# Minibinder swaps against an Amycolatopsis CAP domain-containing protein

The target is a CAP domain-containing protein from an unclassified Amycolatopsis.

Target sequence: MFRKMVACGATAVLAALVPGWATPASASVADLYPAQVLQLTNSNRVQNGCKALTSDPQLAVAAQAHNDEMAKYRYFSHTGRKGEGPAARIVDAGYRWAQWAENIAAGQRTPTAVVDAWMHSPVHRANILNCSLREIGIGYSVDSAKKAYWTQDFGTPRT

Starting minibinder, 77 residues: SEAFKKEFAAASPSVQKIVESIGEKLAVAKVEGPDAKDAVLEDFEKQVDKVKDPEQKPRLLRLFAAMFLQVLRELAQ

All structures here are modeled, and every effect on binding is a prediction drawn from them, not a measurement.

## F68Y

The swap F68Y, in binder helix 4, is predicted to be damaging. In the starting design, F68 rests against target L32 and Q36. Tyrosine keeps the ring but adds a hydroxyl, and this candidate cannot be placed reliably on the target. The site may lack room for the extra group, or a hydrogen-bond partner for it.

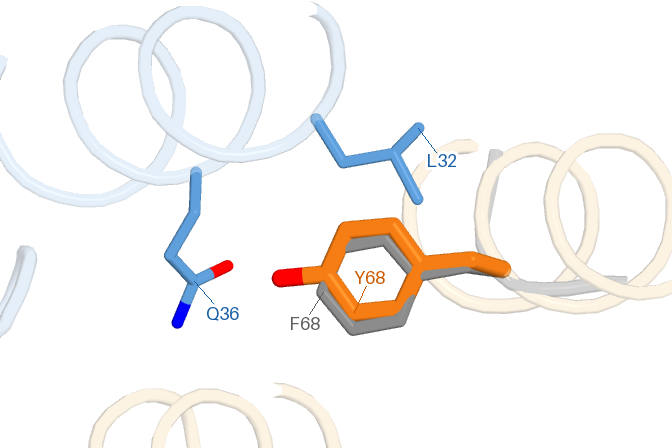
F68Y laid onto the earlier pose, with the old side chain in gray, the new one in orange, and target L32 and Q36 in blue. Here and below, any dashes link polar atoms that lie close in one sampled model; the discussion ignores those that don't recur across predictions.

## E45M

With E45M in helix 3, predicted binding is weaker than for the starting design. Binder E45 lies against target V29 and Y33 and hydrogen-bonds to the tyrosine. Methionine has a similar reach but cannot match a carboxylate as an acceptor. Losing that bond is a plausible cause, though the new pose is too uncertain to confirm it.

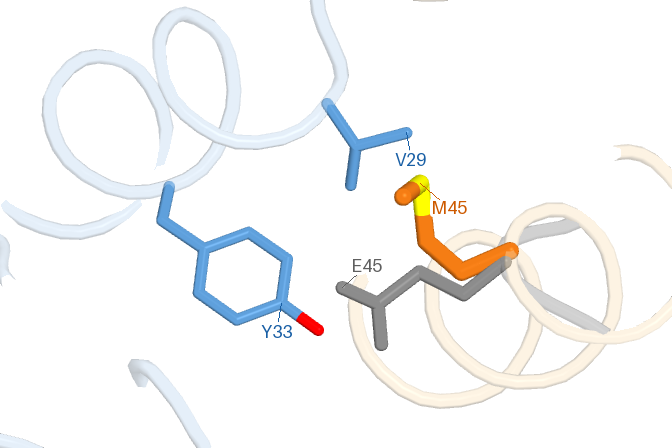
E45M laid onto the earlier pose, beside target V29 and Y33.

## L72H

L72H, in helix 4, comes out behind the starting design in the prediction. The leucine sits against A35, Q36 and Q39 on a target helix, while the histidine candidate has no dependable pose. A flat, polar ring may fit poorly against the methyl and methylene groups that these residues offer.

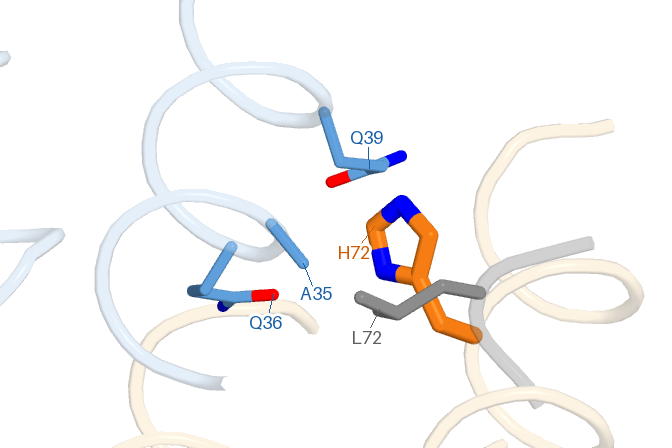
L72H laid onto the earlier pose, with target A35, Q36 and Q39.

## S1M/P34G

The pair S1M/P34G is expected to hurt. Binder S1, in the terminal loop, only grazes target A15, V18, P19 and G20. Binder P34, in helix 3, contacts target L40 and hydrogen-bonds through its backbone to target T112. Glycine removes the proline ring and loosens the backbone, which could unsettle this contact. However, the candidate's placement is uncertain, and neither swap is tested alone.

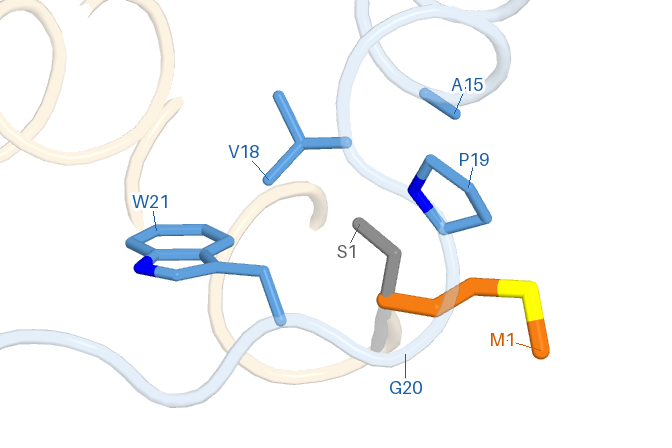
S1M laid onto the earlier pose, near target A15, V18, P19, G20 and W21.

## K37L

Predicted affinity increases greatly with K37L in helix 3, and this candidate replaces the starting design as the current lead. The lysine leans on target Q36, whereas the leucine hardly reaches it, so direct contacts do not explain the gain. Leucine may stabilize the helix, or spare the cost of partly burying a charge beside the interface.

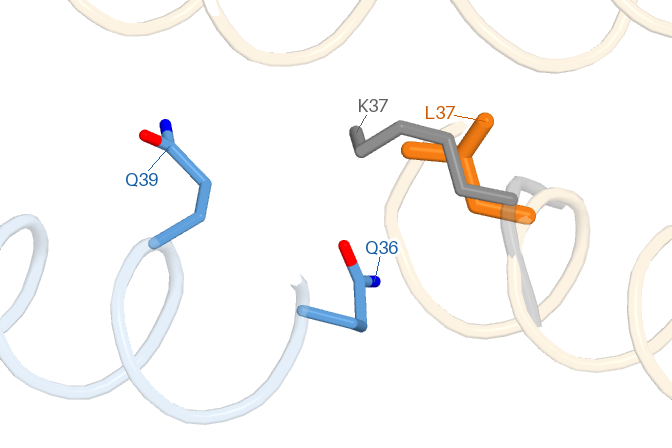
K37L with target Q36 and Q39.

## E7N

E7N, in helix 1, is predicted to be damaging to the current lead. The glutamate only brushes target W21 and T23. The asparagine makes no lasting contact, and the binder shifts on the target. With so little contact to lose, the cause may be indirect, perhaps asparagine's lower tendency to form a helix.

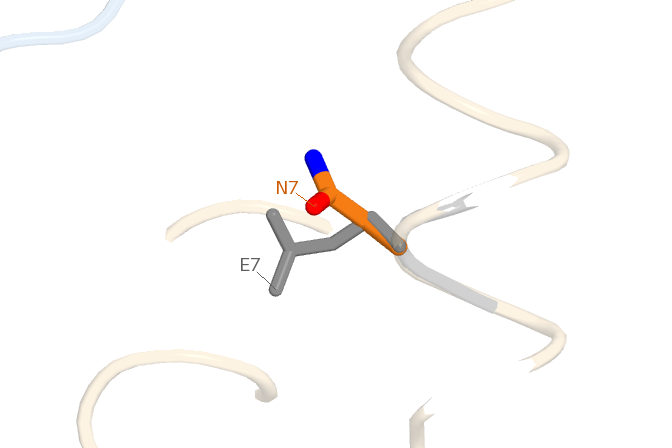
E7N with the old binder laid onto the new pose and no target residue close enough to draw.

## Q70I/L72M

Predicted binding is far weaker with Q70I/L72M, both in helix 4. In the current lead, Q70 has no consistent partner on the target, while L72 meets target A35, Q36 and Q39. The candidate yields no trustworthy pose. A long, flexible methionine may fill that site less well than branched leucine, but the swap at position 70 could also contribute.

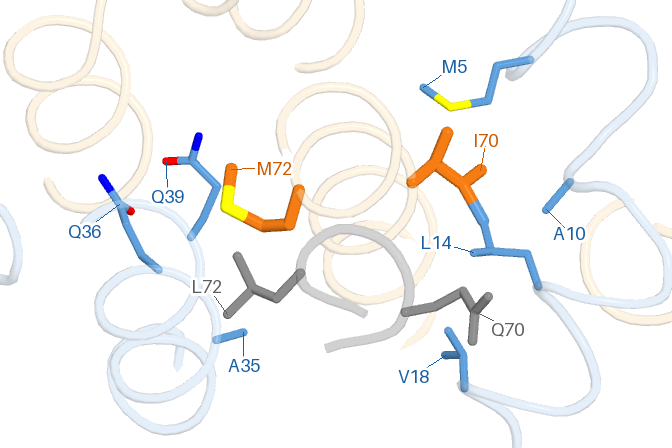
Q70I/L72M with target M5, A10, L14, V18, A35, Q36 and Q39.

## A65I/Q70M

Another helix 4 pair, A65I/Q70M, falls behind the current lead in the prediction. Binder position 65 touches target L32 as either alanine or isoleucine, and position 70 makes no steady contact before or after. The pose moves, possibly because the bulkier isoleucine needs more room against the target, although the two effects cannot be separated.

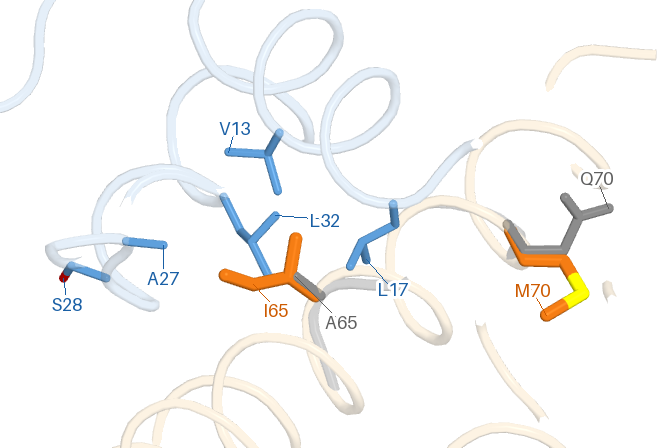
A65I/Q70M with the old binder laid onto the new pose, showing target V13, L17, A27, S28 and L32.

## S1R/F4K

With S1R/F4K, predicted affinity decreases. In the current lead, S1 skims target A15, and F4 in helix 1 rests on target W21. Neither new side chain holds a contact, and the binder changes position. This part of the target is largely nonpolar, so it probably offers little to charged residues, especially in exchange for an aromatic contact.

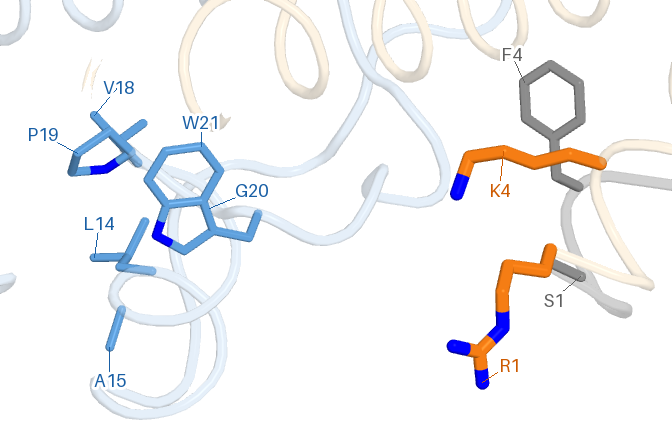
S1R/F4K near target L14, A15, V18, P19, G20 and W21.

## R62H

R62H, in helix 4, is expected to hurt binding. The arginine lies along target T23 and P24, while the shorter histidine makes only a glancing contact with target A27. The pose shifts, and binder L37 settles against target Q36. That added contact apparently does not make up for the rest of the rearrangement.

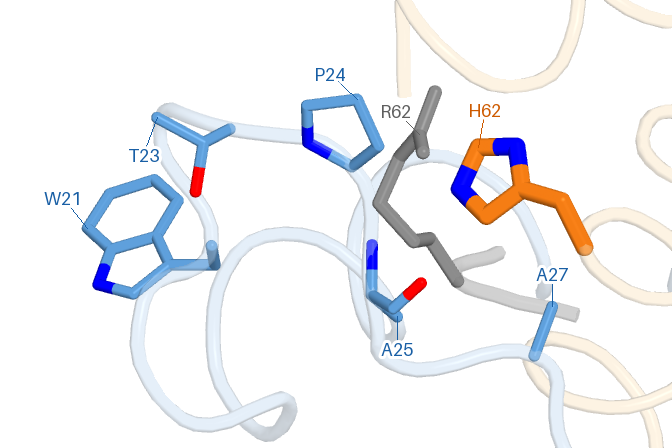
R62H with target W21, T23, P24, A25 and A27.

## F68W

F68W is predicted to be severely damaging to the current lead. The phenylalanine fits against target L32 and Q36, and with tryptophan no convincing complex emerges. Since tyrosine also fares poorly here, the likely lesson is that this helix 4 site suits a plain phenyl ring better than a larger side chain carrying a polar group.

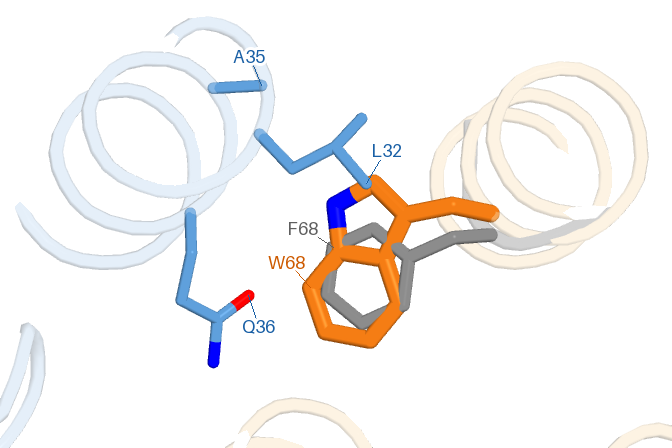
F68W laid onto the earlier pose, with target L32, A35 and Q36.

## D35K/L61V

D35K/L61V comes out ahead in the prediction and joins K37L in the current lead. In helix 3, binder D35 scarcely meets target T112, whereas K35 rests against it, plausibly thanks to its longer aliphatic chain. In helix 4, binder L61 contacts target A27, and V61 contacts both A27 and S28. The smaller valine may let this target loop sit closer.

Farther away, binder S1 gains a backbone-to-backbone hydrogen bond with target A15 and a contact with target P19, and binder F4 now meets target A15. Either swap, or both, could be responsible for the improvement.

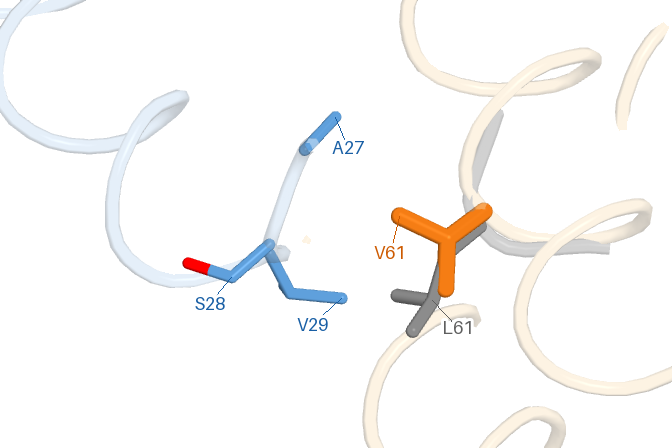
L61V beside target A27, S28 and V29.

## D38N

Predicted affinity decreases sharply with D38N in helix 3. Binder D38 hydrogen-bonds to target Q36, T110 and T112, and to the backbone of T112, while nestling against both threonines. Asparagine is nearly the same size, yet the candidate has no reliable pose. The swap removes the charge and replaces an acceptor oxygen with a donor, which suggests that this polar site needs the full carboxylate.

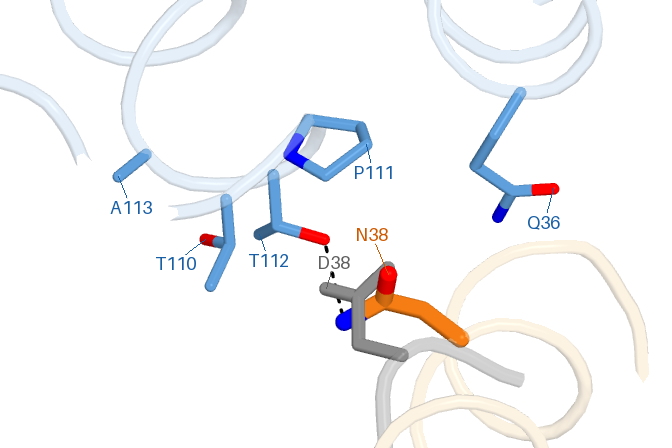
D38N with target Q36, T110, P111, T112 and A113.

## E20R

E20R, in helix 2, is predicted to be tolerated, with essentially no change, and is not carried forward. Glutamate and arginine both lie against target A10. A contact with alanine probably uses the aliphatic part of either side chain, which would explain why reversing the charge matters so little.

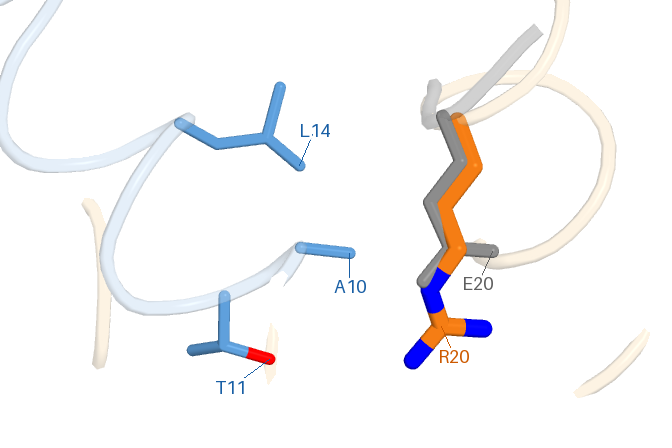
E20R near target A10, T11 and L14.

## L72T

L72T comes out far behind the current lead in the prediction. Where leucine covers target A35, Q36 and Q39, threonine only grazes the two glutamines. Binder S1, F4 and R62 also lose their contacts with target P19, A15 and P24, respectively. Threonine appears too short and polar for the site. Taken with the histidine and methionine candidates, this suggests that both the shape and the nonpolar character of leucine matter.

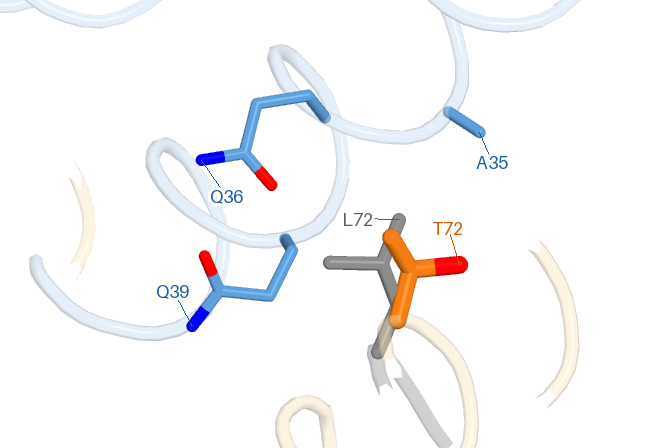
L72T with target A35, Q36 and Q39.

## F44M/F64L

Predicted binding is stronger with F44M/F64L, and both swaps enter the current lead. In helix 3, M44 keeps the contact that F44 makes with target V29. In helix 4, F64 touches target L32, but L64 has no regular target partner. Also lost are the salt bridge from binder E42 to target R109, and the contacts of binder F4 and R62 with target A15 and P24.

These losses do not account for the gain. Replacing two rigid rings might let the binder's helices fit together better, but neither swap is tested separately.

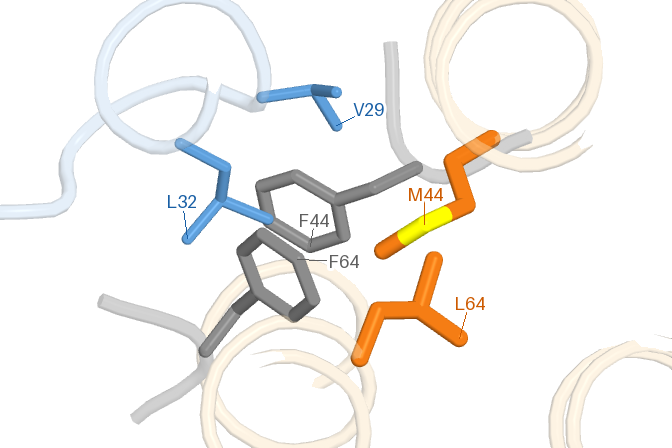
F44M/F64L with target V29 and L32.

## D35K/K37L/F44M/L61V/F64L

The best design overall carries D35K/K37L/F44M/L61V/F64L. Its predicted binding is far stronger than that of the starting design, and its interface is modeled with confidence.

Final sequence: SEAFKKEFAAASPSVQKIVESIGEKLAVAKVEGPKALDAVLEDMEKQVDKVKDPEQKPRLVRLLAAMFLQVLRELAQ

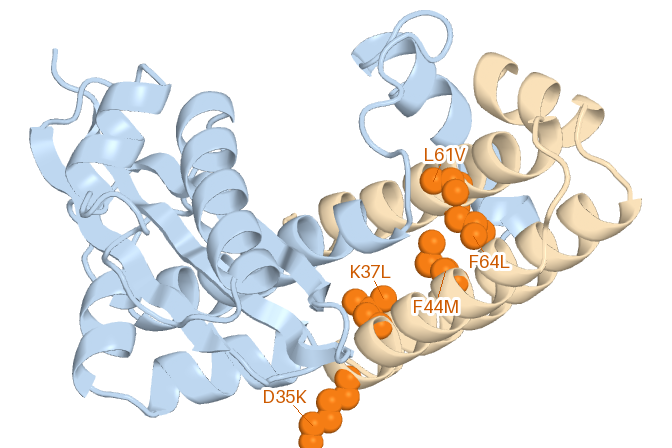
The whole final complex, with the target in pale blue, the binder in pale orange, and side chains that differ from the start as orange spheres.

## What this target wants from a binder

The predictions favor an interface carried by binder helices 3 and 4. Its nonpolar center surrounds target L32, which meets binder L41, A65, F68 and L69, and continues to binder L72 against target A35, Q36 and Q39. Among the residues tried, phenylalanine is preferred at 68 and leucine at 72. A small residue at 65 and proline at 34 also look worth keeping, though that evidence comes from paired swaps.

For polar contacts, the predictions favor two binder carboxylates: D38 for target T110 and T112, and E45 for target Y33. Leucine is strongly preferred to lysine at binder position 37, and in the final design it rests against target Q36. Binder K35 with V61, and M44 with L64, are supported only as pairs. Position 20 accepts either glutamate or arginine.

The models argue against enlarging the ring at 68, putting a polar residue at 72, or removing the carboxylate at 38 or 45, even with a side chain of similar size. They also disfavor asparagine at 7, histidine at 62, and positive charges placed together at 1 and 4, facing the target's nonpolar N-terminal region.